# Mutants of a nanobody against futalosine hydrolase

The target was futalosine hydrolase from a Chitinophagaceae bacterium.

Target sequence: MYILLAAATPLEIAPFSHLLESSGPSWQGQEVEILITGVGSLIASWSLAKAIHHRRPDFMIQAGIAGSMNPNILPPQVVIVQNERMGDLGAEDKEGFSDVFDLALTDGAAFPFTGGSLPNPLVREGADYLGLPTAQGVTVNEITTRKERIISLKNKYLVSVESMEGAAFHYAALSEHIPFLQVRAISNTVGERNKQHWKIKEAIQALNDSLITLLPQLQNI

Starting nanobody, numbered sequentially: QVQLQESGGGLVQAGGSLRLSCAASGNIGSNVLMGWYRQAPGKEREFVASIDEAGMTLYADSVKGRFTISRDNAKNTVYLQMNSLKPEDTAVYYCAVIRYRTYDDDRSRTYWGQGTQVTVSS

The two are predicted to dock like this:
């Protein structure tokens, strides 16, 4: 199986990278190639499309850290993101935020969208998948810190996990009909400004430990 | 093409210190990890330490607290400060640059130095 493992930065997958370098040319009978997409949906979309068309993977994994808006999902927990929303593609006025689907600039029912979202067909909402809890994701270009914006995102989209690349990844994989998983380790609570509560190193370690456990299970899908 | 030149190995008594250097020449690109691996006789090569472009570091558990990796971006040089050396640290130490597939680079590549011997006597 040829697996494309996408991460926004080398740091996020460095422990797994070093394991691959120590283990030799293949890992547990699988070919894993790491793609560094860059940070944010714009760059990630381009990187993913170019990589897929150069050599189509059998399976795609996105690995990274993320913020949580759910008080029951805490650092350094690892989740599989079942669904993605584009959280800040639209217009804001005094009545609030309207996304491109509300504005009829894009059809939320047109493939690959389902009701303006990008669900993973392999992952059932509300259930664990491959031994990991699942969560609803939102993608932003500006990391959310303001309380009113957090409330707006949660009320509008019913989401719990925030990243900067998740929707780009879901869009690319769905559009290309490639099976995929988005795996996120929680580094912080969205809106938390006290850096002593940020658990970036712990999240990266938990993420990479989960990848070691997760990747062998993909042959059973 | 990336070329790596290691220096600083040698013979040292247990409890002593050494500093390894690795100078990279050529186009190393962006989004790389630079680091150190080691291989003792009859053993598999193992990860020691790495550092990214932003200065974030990773260490193997066996060296944590004793070894420090650092980087001079202007010189494309990575350093490994090895303190409190033990006989178990005896190995050939290899510098590595892990260059990932990106939108700009169509495959992952790892470049290795020639290795430098570190011997820690008891």
């Amino acid at each position: 199986m040829y697996i494309l493992l996408a991460a926004a930065t080398p740091l996020e997958i460095a422990p797994f990278s070093h394991l691959l370098e120590s283990s030799g040319p293949s890992w547990q009978g699988q070919e894993v190639e790491i793609l560094i997409t860059g940070v944010g949906s714009l760059i990630a979309s381009w990187s993913l499309a170019k990589a897929i068309h150069h050599r189509r993977p059998d399976f795609m994994i996105q690995a990274g850290i993320a913020g949580s808006m759910n008080p029951n999902i805490l650092p350094p927990q690892v989740v599989i993101v079942q669904n993605e929303r584009m959280g800040d593609l639209g217009a804001e006025d005094k009545e609030g935020f309207s996304d491109v689907f509300d504005l009829a600039l894009t059809d939320g029912a047109a493939f690959p969208f389902t009701g303006g979202s990008l669900p993973n067909p392999l992952v059932r909402e509300g259930a664990d998948y491959l031994g990991l809890p699942t969560a609803q994701g939102v993608t932003v270009n500006e990391i959310t810190t303001r309380k009113e914006r957090i409330i707006s995102l949660k009320n509008k989209y019913l989401v719990s996990v925030e990243s900067m690349e998740g929707a780009a990844f879901h869009y690319a994989a769905l559009s290309e009909h490639i099976p995929f998983l988005q795996v996120r380790a929680i580094s912080n609570t969205v809106g938390e400004r006290n850096k002593q509560h940020w658990k970036i190193k712990e999240a990266i370690q938990a993420l990479n430990d989960s990848l070691i456990t997760l990747l062998p299970q993909l042959q059973n899908i | 093409q990336v070329q790596l030149q290691e220096s600083g190995g040698g013979l040292v008594q247990a409890g002593g210190s050494l500093r390894l250097s690795c100078a990279a020449s050529g186009n190393i690109g962006s989004n790389v990890l630079m680091g150190w691996y080691r291989q003792a006789p009859g053993k598999e090569r193992e990860f020691v330490a790495s550092i990214d472009e932003a200065g974030m570091t990773l260490y193997a558990d066996s060296v944590k607290g004793r070894f420090t990796i650092s980087r001079d971006n202007a010189k494309n040089t990575v350093y490994l400060q090895m303190n409190s050396l033990k006989p178990e640290d005896t190995a050939v130490y290899y510098c590595a640059v892990i260059r990932y597939r990106t939108y700009d680079d169509d495959r992952s590549r790892t470049y290795w130095g020639q290795g430098t011997q570190v011997t820690v006597s008891s």

None of these binders was made or assayed; all structures and binding effects are predictions.

## Isoleucine 98 to glutamine, arginine 107 to serine, serine 108 to arginine

The starting nanobody was the first template. In its CDR3 loop, Ile98 lay against target Glu21, Arg107 grazed target Glu33, and Ser108 hydrogen-bonded to the backbone of target Ile34. Mutating all three brought a large loss in predicted affinity. The mutant could not be placed reliably on the target, leaving the cause unresolved.

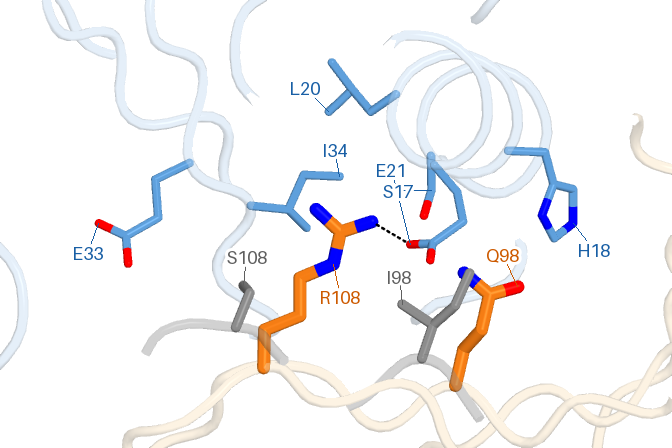
Isoleucine 98 to glutamine and serine 108 to arginine near target Glu21, Glu33 and Ile34, with old side chains gray, new ones orange and target residues blue. In every panel, a dashed line is a polar contact in that particular model; the text follows the consensus of the predictions, so the two can differ.

## Tyrosine 100 to aspartate

Tyr100 of CDR3 contacted target Pro10, Ile13, Ser17, Ile34 and Ile36 and hydrogen-bonded to Ser17. With aspartate there, predicted affinity was sharply down. No dependable binding mode emerged. A short, charged side chain probably suited this largely nonpolar patch poorly.

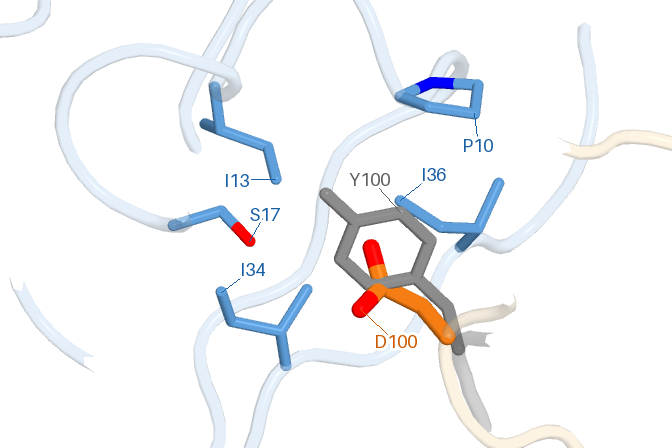
Tyrosine 100 to aspartate, with target Pro10, Ile13, Ser17, Ile34 and Ile36.

## Threonine 57 to valine, isoleucine 98 to threonine, arginine 101 to lysine

Thr57 of CDR2 brushed target Lys201, and Ile98 met target Glu21. Arg101 of CDR3 formed a salt bridge with target Glu33, contacted Leu35, Ala51 and His54, and hydrogen-bonded to Tyr2 and the backbones of Ile36 and Ala51. Introduced together, the mutations compromised predicted affinity. The modelled complex was uncertain, and no single mutation could be blamed.

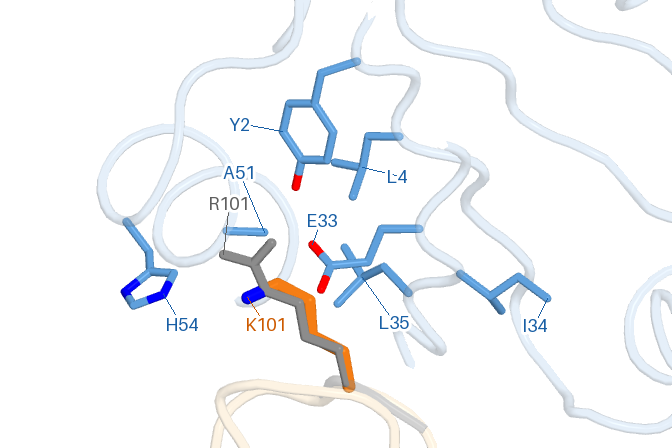
Arginine 101 to lysine, with target Tyr2, Glu33, Leu35, Ala51 and His54.

## Tyrosine 100 to phenylalanine

This mutation removed only the hydroxyl of Tyr100, whose side chain hydrogen-bonded to target Ser17 and lay between a target helix and strand. Recognition of the target was predicted to improve, and the mutant became the template. Phe100 retained target Pro10, Ser17, Ile34 and Ile36, losing the hydrogen bond and the Ile13 contact. The hydroxyl may have cost more to withdraw from water than its bond repaid, a reading consistent with the aspartate result.

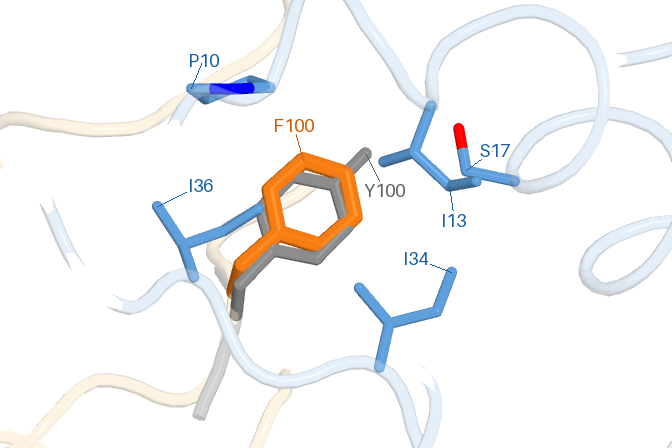
Tyrosine 100 to phenylalanine, with target Pro10, Ile13, Ser17, Ile34 and Ile36.

## Leucine 33 to tyrosine, leucine 58 to tyrosine

Leu33 of CDR1 rested on target Pro10, Ala14 and His18, and Leu58 of CDR2 on target Ala14 and Pro15. With tyrosine at both positions, predicted binding went down, and the template was kept. Both tyrosines hydrogen-bonded to the backbone of target Leu11, and Tyr33 also to that of Pro10. Other contacts shifted, however, and the binder's Tyr37 and Tyr103 lost hydrogen bonds to target His18 and Lys50, respectively. The larger rings may have disturbed the fit against the helix.

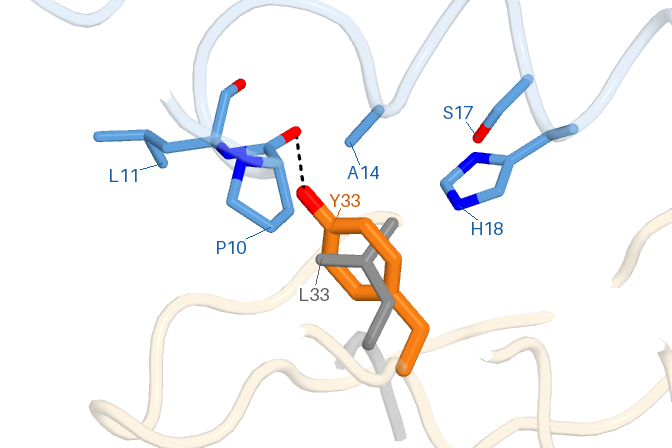
Leucine 33 to tyrosine, with target Pro10, Leu11, Ala14 and His18.

## Leucine 33 to phenylalanine

Here Leu33, which touched target Pro10, Ala14 and His18, was mutated alone. The mutant showed a loss in computed affinity. Phe33 kept the same partners, while the binder's Asn31 lost target Ile36, and its Phe47 and Ser108 gained hydrogen bonds. Since both aromatic replacements accompanied the loss of that Ile36 contact, a ring here probably shifted the binder slightly.

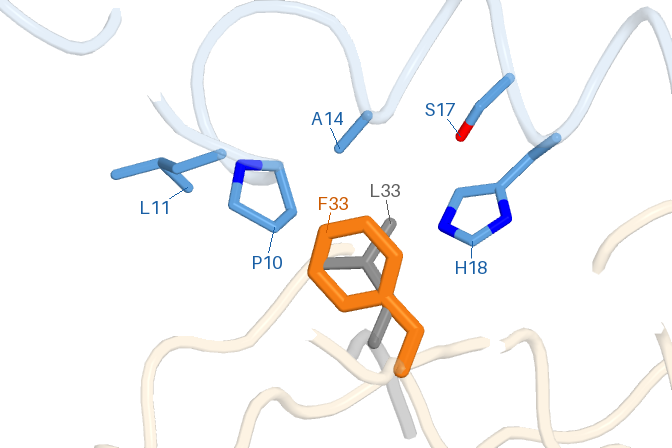
Leucine 33 to phenylalanine, with target Pro10, Ala14 and His18.

## Asparagine 31 to glutamine

Asn31 of CDR1 sat against target Pro10 and Ile36. With glutamine, predicted affinity was essentially flat, and the template stood. Gln31 made the same contacts, suggesting that the extra methylene was tolerated but added nothing.

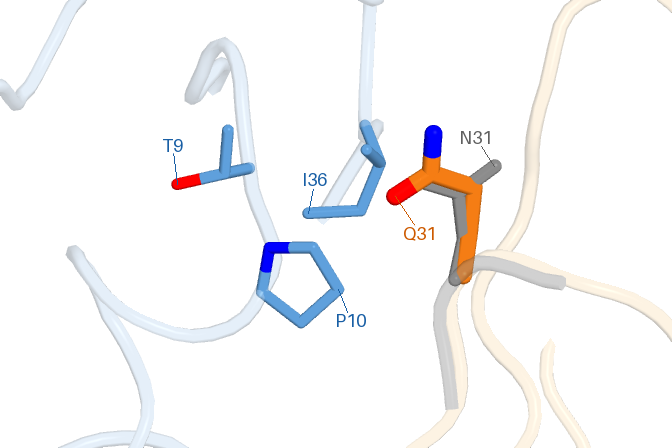
Asparagine 31 to glutamine, with target Thr9, Pro10 and Ile36.

## Leucine 58 to tyrosine, phenylalanine 100 to tyrosine, aspartate 106 to tyrosine

Leu58 covered target Ala14 and Pro15, Phe100 occupied the patch around target Pro10 and Ile36, and Asp106 of CDR3 skimmed target His54. Introducing the three tyrosines severely compromised predicted affinity. Yet Tyr58, Tyr100 and Tyr106 hydrogen-bonded to the target's Leu11 backbone, Ser17 and Lys50, respectively. The added bonds did not explain the decline, although the mutant did reverse the favorable mutation at position 100.

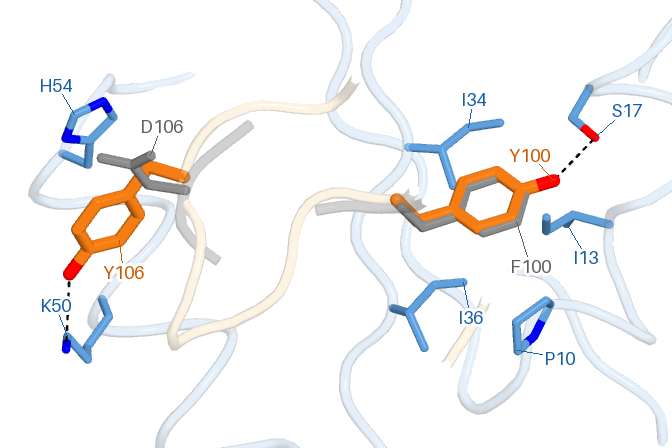
Phenylalanine 100 to tyrosine and aspartate 106 to tyrosine, with target Ser17, Ile36, Lys50 and His54.

## Asparagine 31 to valine, phenylalanine 100 to valine, arginine 101 to tryptophan

Asn31 and Phe100 both contacted target Pro10 and Ile36. In this template, Arg101 met target Leu35 and Ala51, formed a salt bridge with Glu33 and paired its backbone with Ile36. With the three mutations, recognition was expected to deteriorate greatly. No trustworthy complex was obtained. Valine may have underfilled the space left by Phe100, but its effect was not isolated.

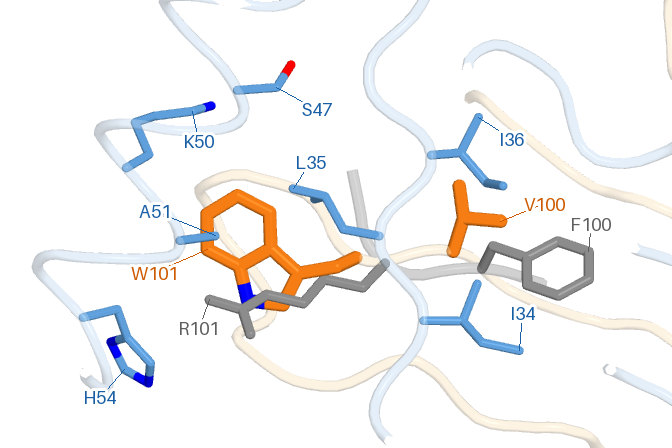
Arginine 101 to tryptophan and phenylalanine 100 to valine, with target Ile34, Leu35, Ile36 and Ala51.

## Leucine 58 to isoleucine, phenylalanine 100 to tryptophan, arginine 101 to tyrosine

Leu58 lay on the target helix at Ala14 and Pro15, while Phe100 and Arg101 engaged the target strand from Glu33 to Ile36. Predicted binding fell steeply in the triple mutant. Its position on the target was again uncertain. Adjacent bulky rings may have crowded the strand, though a contribution from Ile58 could not be excluded.

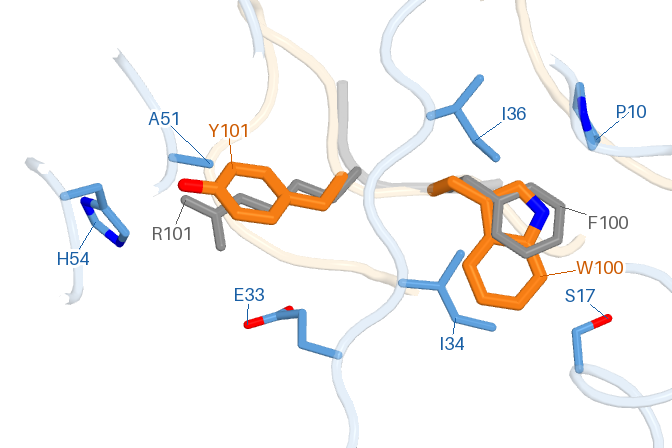
Arginine 101 to tyrosine and phenylalanine 100 to tryptophan, with target Pro10, Glu33, Ile34 and Ile36.

## Threonine 57 to tryptophan, threonine 110 to arginine

Thr57 made marginal contact with target Lys201, and Thr110 of CDR3 hydrogen-bonded to target Glu21. The double mutant lost predicted affinity and was not carried forward. Trp57 leaned on Lys201, Arg110 exchanged the hydrogen bond for a salt bridge with Glu21, and the binder's Tyr37 gained packing against target His18. These contacts did not account for the loss, although immobilizing a flexible arginine can offset the benefit of a salt bridge.

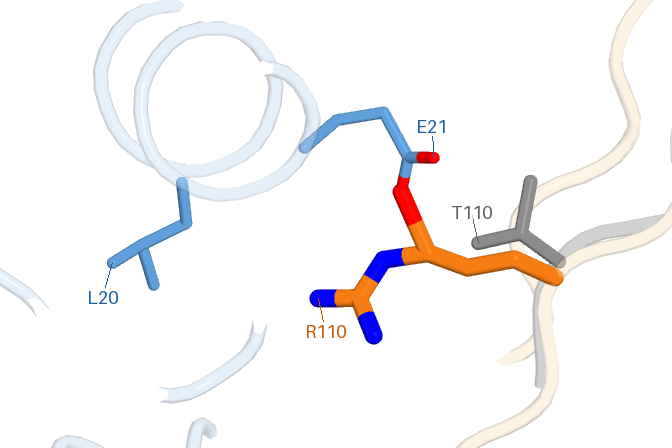
Threonine 110 to arginine, with target Leu20 and Glu21.

## Arginine 101 to isoleucine, tyrosine 103 to alanine

Arg101 contacted target Glu33, Leu35 and Ala51 and shared a backbone hydrogen bond with Ile36. Tyr103 of CDR3 touched target Trp46 and Ser47, and its backbone hydrogen-bonded to target Lys50. Predicted affinity was up, and this mutant became the template.

Ile101 gave up the salt bridge and Ala51 but stayed against Glu33 and Leu35, and its backbone now paired with target Ile34 as well as Ile36. Ala103 lost only Trp46. Beta-branched residues favor an extended backbone, so isoleucine may have supported strand pairing better than arginine, lysine or the aromatics. Neither mutation was tried alone, however.

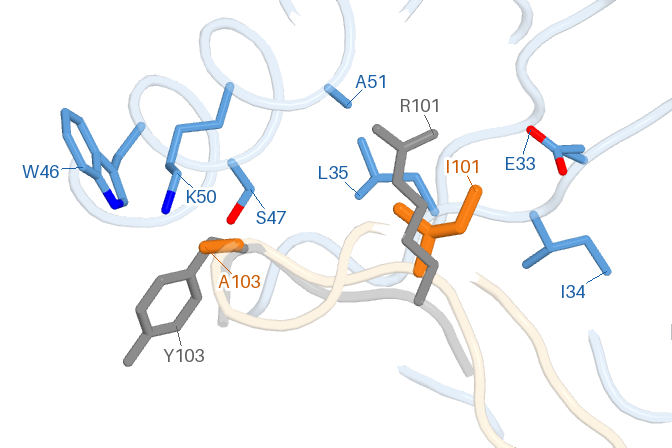
Arginine 101 to isoleucine and tyrosine 103 to alanine, with target Glu33, Ile34, Leu35, Trp46, Ser47 and Lys50.

## Aspartate 52 to leucine, methionine 56 to phenylalanine

In CDR2, Asp52 only just reached target Leu11, and Met56 contacted target Leu11 and Lys201. With both mutations, predicted affinity was roughly conserved, and the template was retained. Leu52 settled against target Pro10 and Leu11, Phe56 kept the methionine's partners, and the binder's Leu33 traded target Pro10 for His18. The added nonpolar surface apparently brought no net benefit.

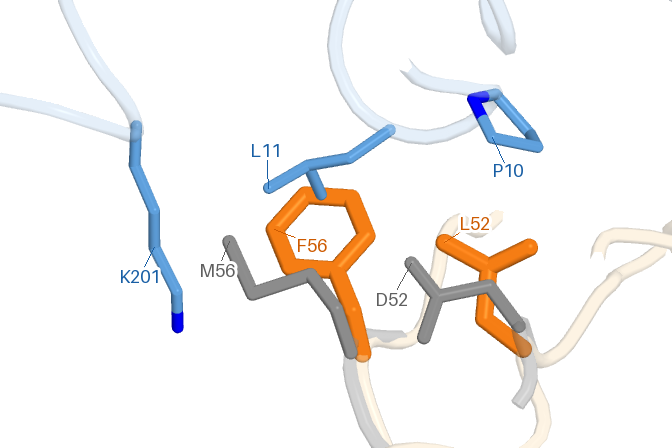
Methionine 56 to phenylalanine and aspartate 52 to leucine, with target Pro10, Leu11 and Lys201.

## Methionine 56 to aspartate, aspartate 106 to proline, arginine 107 to glutamate

Met56 lay against target Leu11 and Lys201, Asp106 now rested on target His54, and Arg107 had no persistent partner. Recognition was predicted to improve with these mutations, and the mutant became the template. Asp56 kept only Leu11, showing no salt bridge to Lys201. Pro106 stayed on His54, Glu107 grazed it, and the binder's Ser108 gained a hydrogen bond to target Glu33. Proline may have stiffened CDR3, but the contributions could not be separated.

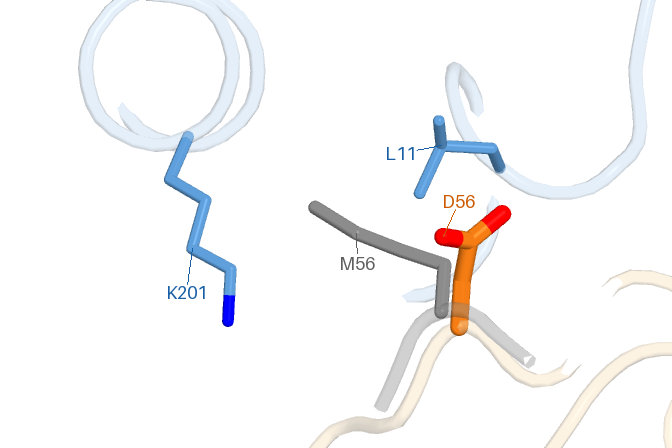
Methionine 56 to aspartate, with target Leu11 and Lys201.

## Overall best design

The last template was the best design, with a confidently modelled interface and far better predicted binding than the start. It carried Asp56, Phe100, Ile101, Ala103, Pro106 and Glu107.

Final sequence: QVQLQESGGGLVQAGGSLRLSCAASGNIGSNVLMGWYRQAPGKEREFVASIDEAGDTLYADSVKGRFTISRDNAKNTVYLQMNSLKPEDTAVYYCAVIRFITADDPESRTYWGQGTQVTVSS

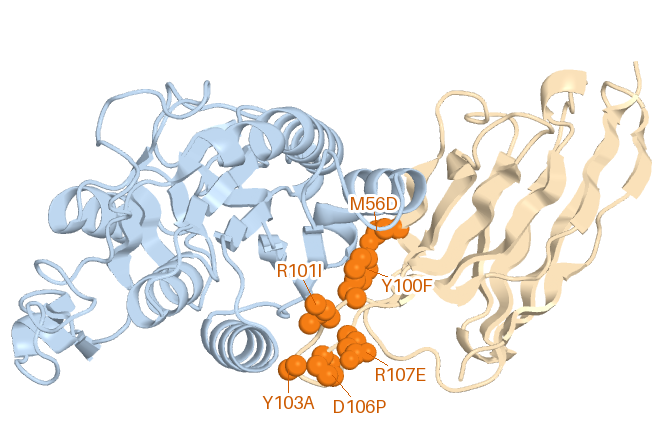
The final complex, with the target pale blue, the binder pale orange and side chains differing from the start as orange spheres.

## What the predictions favored

The predictions favored a binder spanning the target helix from Pro10 to Glu21 and the strand from Glu33 to Ile36. Phenylalanine at binder position 100 suited the nonpolar patch between them, the only gain traced to a single mutation. Isoleucine at 101 paired its backbone with the strand and, accompanied by alanine at 103, was preferred to arginine despite the lost salt bridge.

Along the helix, the best design kept leucines at binder positions 33 and 58. Its framework Tyr37 and CDR2 Ser50 hydrogen-bonded to target His18, framework Phe47 lay against that histidine, and Thr110 hydrogen-bonded to target Glu21. Aspartate 56, proline 106 and glutamate 107 were favored as a set.

The predictions argued against aspartate or a ring hydroxyl at binder position 100 and aromatic residues at 33. Tyrosine at 58, aromatics at 101 and replacements of Ile98 were also disfavored, though only in combination with other mutations. Added hydrogen bonds or salt bridges were no reliable guide to stronger predicted binding.